How can a helical binder fit a surface where aromatic rings sit among acidic and basic side chains and polar loops? Nonpolar atoms benefit from being covered, but a polar group that loses its water needs a new partner. This is the problem posed by the target, a bacterial cyclophilin-like domain-containing protein.

Target sequence: MWMTVGERRFAITLANNEATRAFAATLPLTLDMEDLHGNEKKKELPEALPTSESRPGTIRNGDLMLWGSRTVVIFYKTFDSAYSYTRLGRVDDPTGLAQALGSGDVRVMFSQ

Starting minibinder, 76 residues: RRRREIRREAEDLRRHEARLRDMIRRSARNVRRARASGASPAKRRKLAEDLANALGNLAILLAEFFVFFFQNFVLQ

The predicted pose of the binder on its target:
Amino acid sequence: MWMTVGERRFAITLANNEATRAFAATLPLTLDMEDLHGNEKKKELPEALPTSESRPGTIRNGDLMLWGSRTVVIFYKTFDSAYSYTRLGRVDDPTGLAQALGSGDVRVMFSQ
Amino acid sequence: RRRREIRREAEDLRRHEARLRDMIRRSARNVRRARASGASPAKRRKLAEDLANALGNLAILLAEFFVFFFQNFVLQ
Repeated sequence: MWMTVGERRFAITLANNEATRAFAATLPLTLDMEDLHGNEKKKELPEALPTSESRPGTIRNGDLMLWGSRTVVIFYKTFDSAYSYTRLGRVDDPTGLAQALGSGDVRVMFSQ
Repeated sequence: RRRREIRREAEDLRRHEARLRDMIRRSARNVRRARASGASPAKRRKLAEDLANALGNLAILLAEFFVFFFQNFVLQ
């Protein structure tokens, strides 16, 4: 799967679960994502996805997660979190990801 | 301005709380329905885990609300 931000493309390895299959079925998908805390960009989907939550303990730069049943989150920093998430995937090489996403709202396209 | 950023943060936290409370209500209903319908042990276990995860995330978010409120409206 690919995540396109402006002129940059990031390869994503998808997790293997019902949520990722349901998410992949909606591609291509363009989201206008909002920044949260300088750590992540998030957007609520119009419909809930199936969930399989776990607690990662540490979020890694490039993690793609589902928070709750509707909120797609791309993380661009590594930090400790007590929240549970459903893992959707991970950016293979997150080099330059934070710079590409920028400091504000950002349009992100997910494609096969 | 810092006040605009605080206001946006407060709105985000309230939105996230409302979503978690909705998830808790739905998850609680799903648990009740699974009991009433005699759902499989595996299905009942998953539904209970969904409810527990939603409750856990709400507890964490409320703790973040407390810290946010204290830092921005009490200590300043």

All structures and binding effects here are predicted by computer, not measured in a laboratory. Mutations are always in the binder, and each candidate is compared with the current lead, the best design so far.

## Candidate 1

Asn53, on binder helix 2, rests against target Glu53 and Ser84. What does tryptophan in place of Asn53 do?

Prediction: The mutation is harmful. No reliable bound arrangement emerges, perhaps because the bulky indole lacks room.

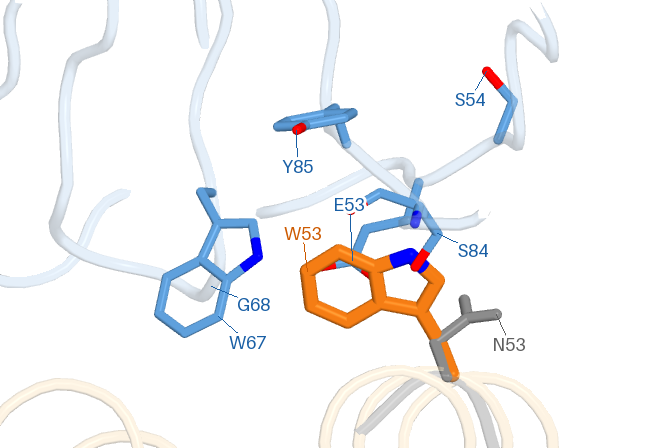
Tryptophan (orange) in place of Asn53 (gray), overlaid on the earlier pose, with target residues including Glu53 and Ser84 in blue. In every panel, a dashed line is a polar contact in that particular model; a bond that most other predictions lack is treated as absent in the text.

## Candidate 2

Ile60, on helix 2, lies against target Ala82 and Tyr83. How does leucine in place of Ile60 fare?

Prediction: It is helpful, and this candidate becomes the current lead. Leucine keeps the same partners, while the backbone of binder Leu61 gains a hydrogen bond to target Tyr83 and binder Asn57 loses one to target Ser84. Leucine's shape and greater preference for helices may seat this segment better.

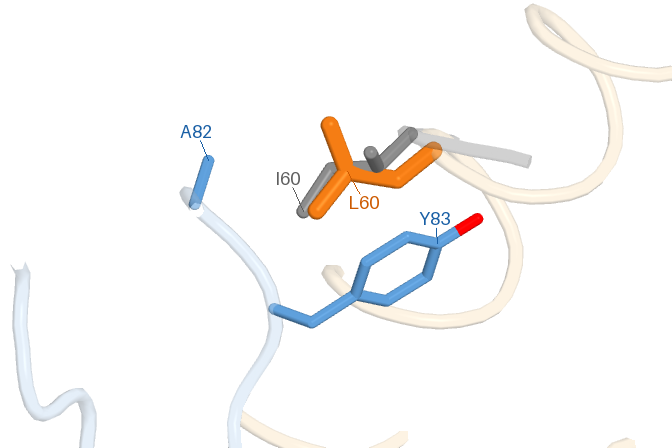
Leucine in place of Ile60, beside target Ala82 and Tyr83.

## Candidate 3

With Leu60 present, binder Asn53 touches target Glu53 and Ser84 and hydrogen-bonds to the latter. What does tryptophan in place of Asn53 do now?

Prediction: It is very harmful, and the binder cannot be placed with confidence. A small polar side chain seems better suited to these loops.

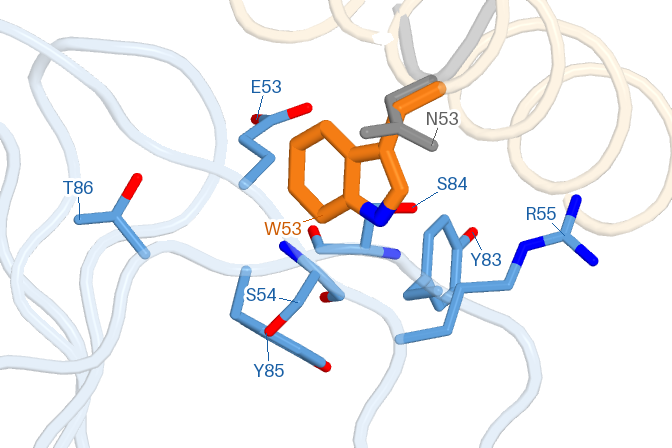
Tryptophan in place of Asn53, overlaid on the earlier pose near target Glu53, Tyr83 and Ser84.

## Candidate 4

Glu64, on helix 2, leans on target Tyr83 and hydrogen-bonds to it. What follows from alanine in place of Glu64?

Prediction: The change is strongly harmful, leaving no dependable model of the complex. A methyl group presumably replaces neither glutamate's reach nor its hydrogen bond.

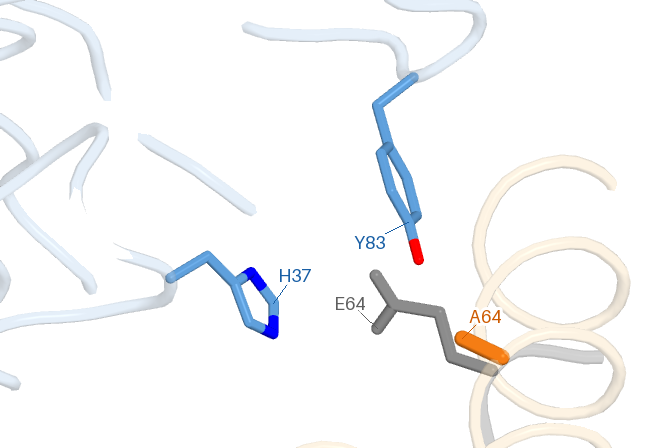
Alanine in place of Glu64, with target His37 and Tyr83.

## Candidate 5

The backbone of Leu61, on helix 2, hydrogen-bonds to target Tyr83. What about proline in place of Leu61?

Prediction: This is very harmful, and the binder's placement becomes uncertain. Proline lacks a backbone amide hydrogen and probably distorts the helix.

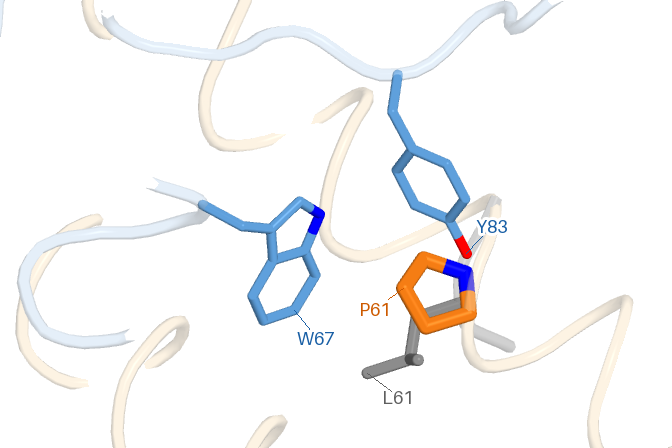
Proline in place of Leu61, overlaid on the earlier pose beside target Trp67 and Tyr83.

## Candidate 6

On helix 2, Ala54 grazes target Glu53, while Glu64 touches and hydrogen-bonds to target Tyr83. What happens with glycine in place of Ala54 and glutamine in place of Glu64?

Prediction: The pair is severely harmful, with no convincing bound structure. Glycine may loosen the helix, and glutamine may accept a hydrogen bond less well, but their effects cannot be separated.

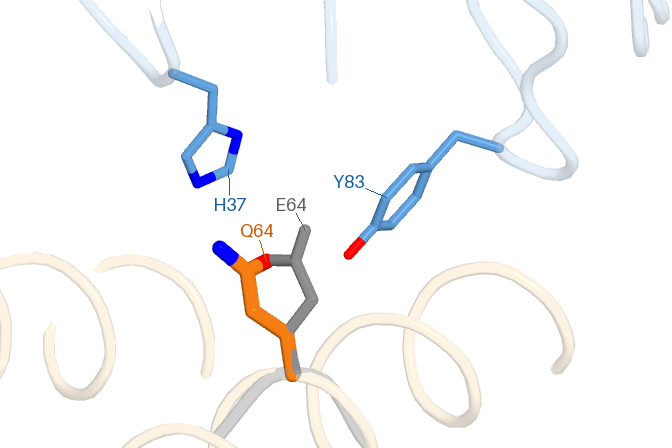
Glutamine in place of Glu64, overlaid on the earlier pose near target His37 and Tyr83.

## Candidate 7

Arg19, on helix 1, forms a salt bridge with target Glu44 but presses against the similarly charged target Arg70. How does aspartate in place of Arg19 fare?

Prediction: It is very helpful and joins Leu60 in the current lead. Asp19 nestles against target Ser69, hydrogen-bonding to its backbone and side chain, and binder His16 gains a hydrogen bond to target Glu44. The short acid likely suits the loop's donors while relieving repulsion.

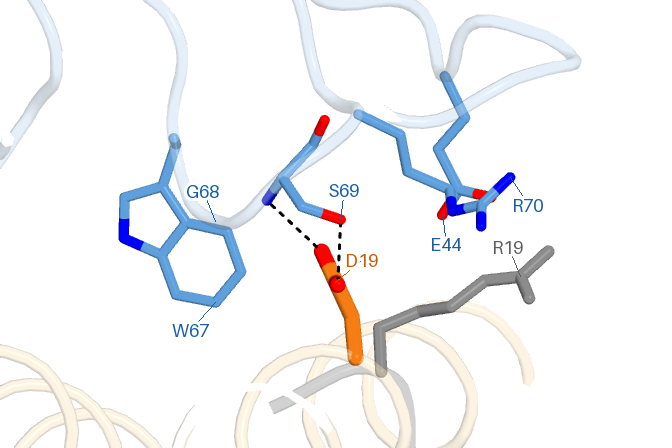
Aspartate in place of Arg19, near target Glu44, Ser69 and Arg70.

## Candidate 8

Glu49, on helix 2, has no lasting contact with the target. Does lysine in place of Glu49 matter?

Prediction: The mutation is harmless but is not kept. Some contacts shift elsewhere, yet lysine also finds no steady partner, which probably explains the tolerance.

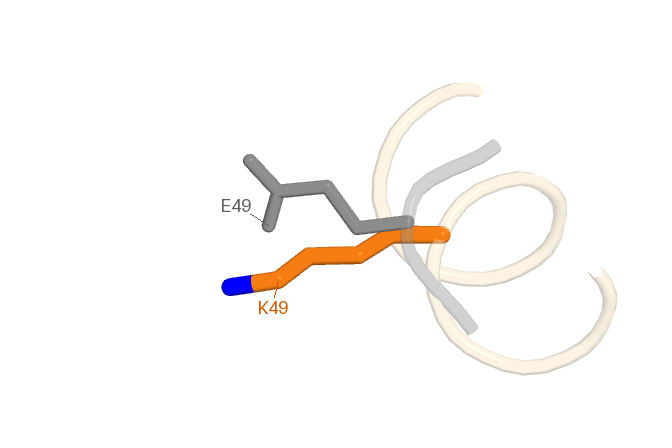
Lysine in place of Glu49, with no target residue near enough to draw.

## Candidate 9

On helix 1, Asp12 forms a salt bridge with target Lys42 close to the acidic target Glu34, and Leu20 rests on target Trp67. What comes of tyrosine in place of Asp12 and alanine in place of Leu20?

Prediction: Together they are harmful. Tyr12 lies against target Leu36 and Lys42 without the salt bridge, and Ala20 scarcely reaches the tryptophan. Either loss could be responsible.

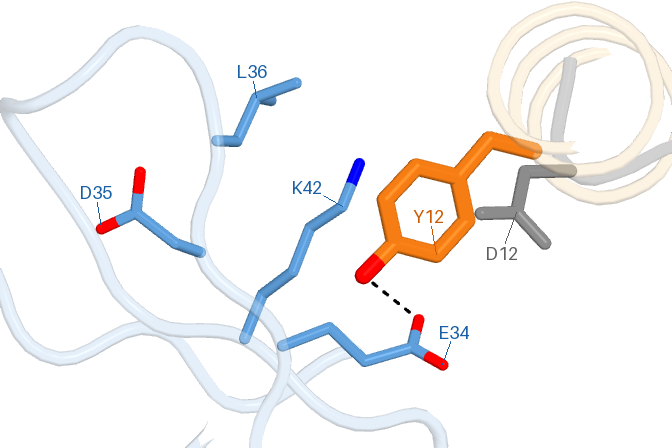
Tyrosine in place of Asp12, near target Glu34, Leu36 and Lys42.

## Candidate 10

Arg15, on helix 1, forms a salt bridge with target Glu44. What does asparagine in place of Arg15 do?

Prediction: It is harmless, and the current lead stands. Asn15 only brushes target Glu44, and binder His16 loses its hydrogen bond there, suggesting that these links contribute little.

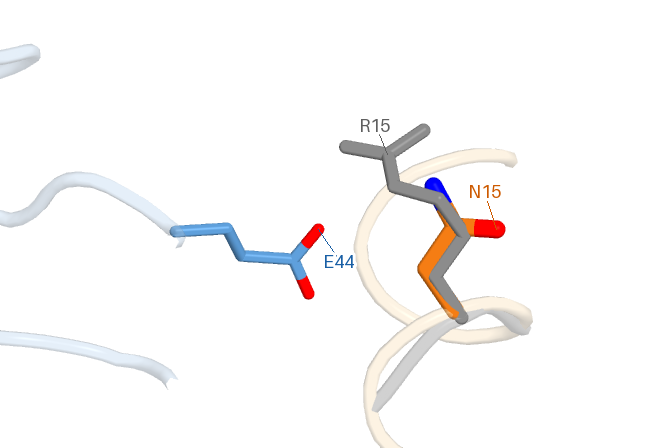
Asparagine in place of Arg15, beside target Glu44.

## Candidate 11

On helix 1, Glu11 has no regular target partner, while Met23 touches target Thr51, Gly68 and Ser69. What about arginine in place of Glu11 and serine in place of Met23?

Prediction: The pair is helpful, and both enter the current lead. Arg11 makes no steady contact, and Ser23 touches only target Gly68. Binder Glu9 gains a hydrogen bond to target His37, and binder Asp12 settles against target Leu36 and Lys42, although links to target Glu44 disappear. A smaller residue 23 may let the helix resettle, but neither mutation is tested alone.

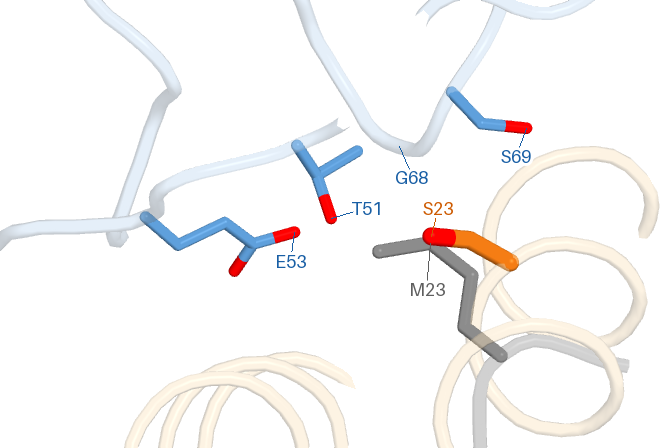
Serine in place of Met23, near target Thr51, Gly68 and Ser69.

## Candidate 12

Binder Asp12 now touches target Leu36 as well as pairing with target Lys42, and binder Ser23 meets target Gly68. What follows from asparagine in place of Asp12 and valine in place of Ser23?

Prediction: The combination is very harmful. Asn12 merely skims target Glu34 and Lys42, while Val23 contacts target Gly68 and Ser69. The lost salt bridge, valine's branched bulk, or both may be to blame.

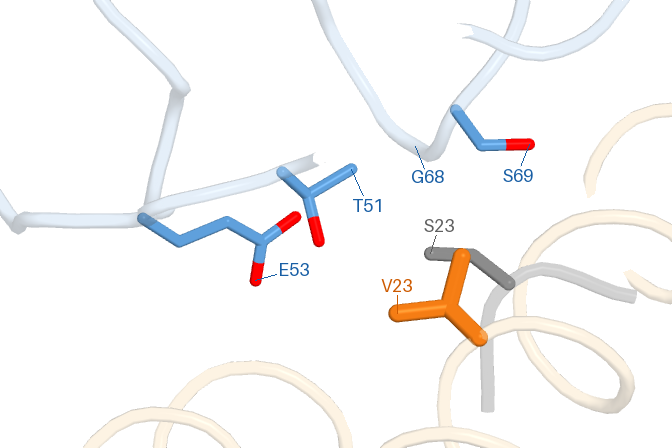
Valine in place of Ser23, near target Gly68 and Ser69.

## Candidate 13

Arg26, on helix 1, lies against target Ala48. How does phenylalanine in place of Arg26 fare?

Prediction: It is harmful. The ring finds no lasting target contact, possibly because it lacks arginine's flexible reach.

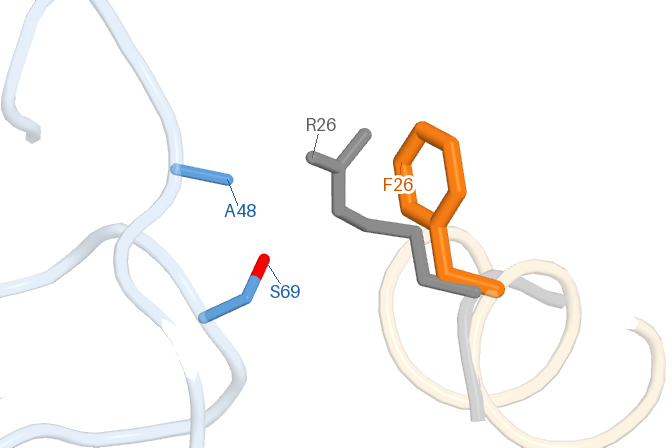
Phenylalanine in place of Arg26, with target Ala48 and Ser69.

## Candidate 14

Binder Asp19 hydrogen-bonds to the target backbone at Ser69, Arg70 and Thr71, and to that threonine's side chain. Binder Leu60 covers target Ala82 and Tyr83. What happens with phenylalanine in place of Asp19 and glutamate in place of Leu60?

Prediction: The pair is strongly harmful. Phe19 rests on target Glu44 without those hydrogen bonds, and Glu60 brings a charge against leucine's former partners. Both changes plausibly carry a cost.

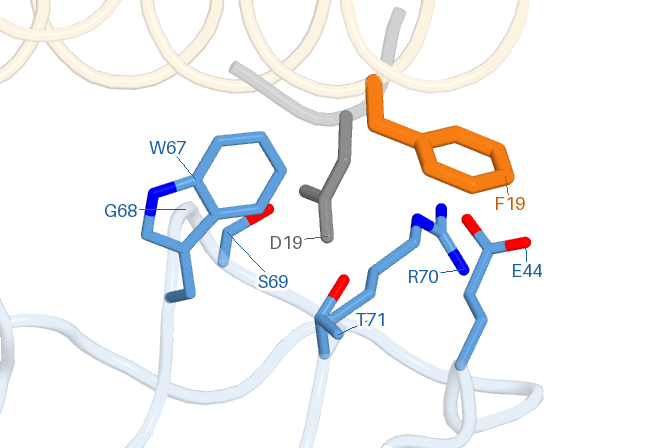
Phenylalanine in place of Asp19, near target Glu44, Ser69, Arg70 and Thr71.

## Candidate 15

Binder Leu61 now sits against target Trp67 and Tyr83. What does methionine in place of Leu61 do?

Prediction: The swap is harmful. Met61 keeps the tryptophan contact but loses the tyrosine, so branched leucine may span the rings better.

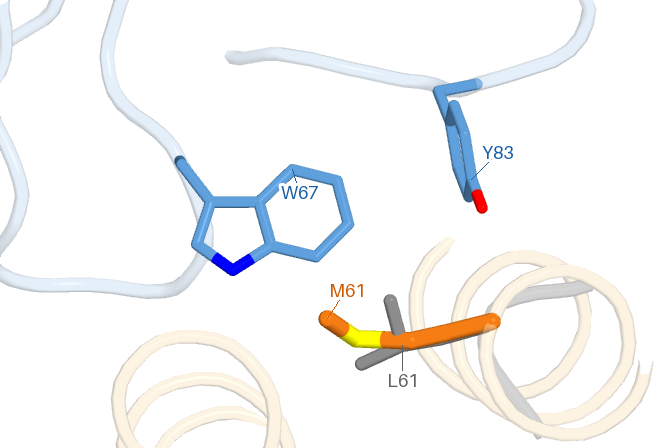
Methionine in place of Leu61, beside target Trp67 and Tyr83.

## Candidate 16

His16, on helix 1, touches target Lys42 and Trp67. Asn57, on helix 2, meets target Trp67, Tyr83 and Ser84, hydrogen-bonding to the serine's backbone. What about glutamine in place of both His16 and Asn57?

Prediction: This is very harmful, and no trustworthy complex results. Losing the histidine ring or lengthening the amide at 57 could each spoil the fit.

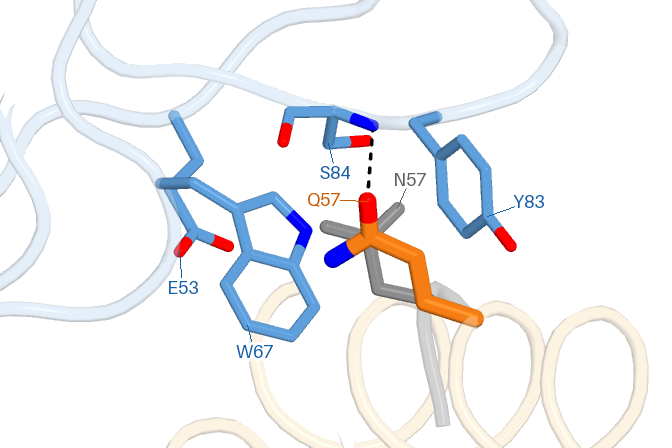
Glutamine in place of Asn57, near target Trp67, Tyr83 and Ser84.

## What the target favors

Candidate 11 is the best design, predicted to be far better than the start. It carries Arg11, Asp19, Ser23 and Leu60.

Final sequence: RRRREIRREARDLRRHEADLRDSIRRSARNVRRARASGASPAKRRKLAEDLANALGNLALLLAEFFVFFFQNFVLQ

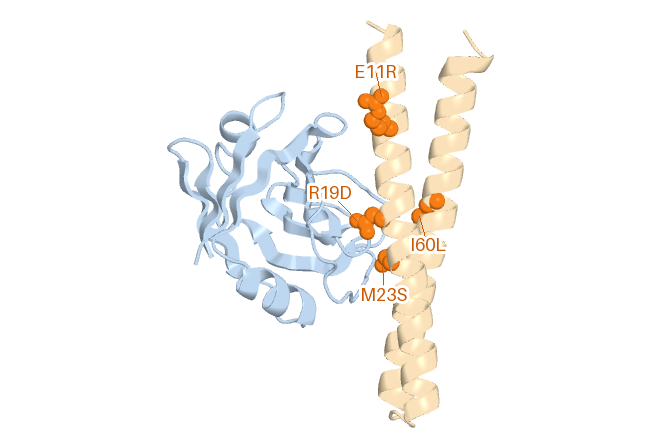
The final complex, with the target pale blue, the binder pale orange and side chains that differ from the start as orange spheres.

On binder helix 1, the predictions favor a short acid at 19, accepting hydrogen bonds from target Ser69 through Thr71, and arginine over phenylalanine at 26. Paired mutations suggest, less firmly, an acid at 12 for target Lys42, histidine at 16 and leucine at 20 against target Trp67, and a small residue at 23. Binder positions 15 and 49 tolerate the changes tried.

On helix 2, they favor leucines at 60 and 61 around target Tyr83, with glutamate at 64 hydrogen-bonding to it, and compact amides at 53 and probably 57 beside target Ser84. They argue against a bulky ring at 53, proline or methionine at 61, alanine at 64, and a positive charge at 19 next to target Arg70.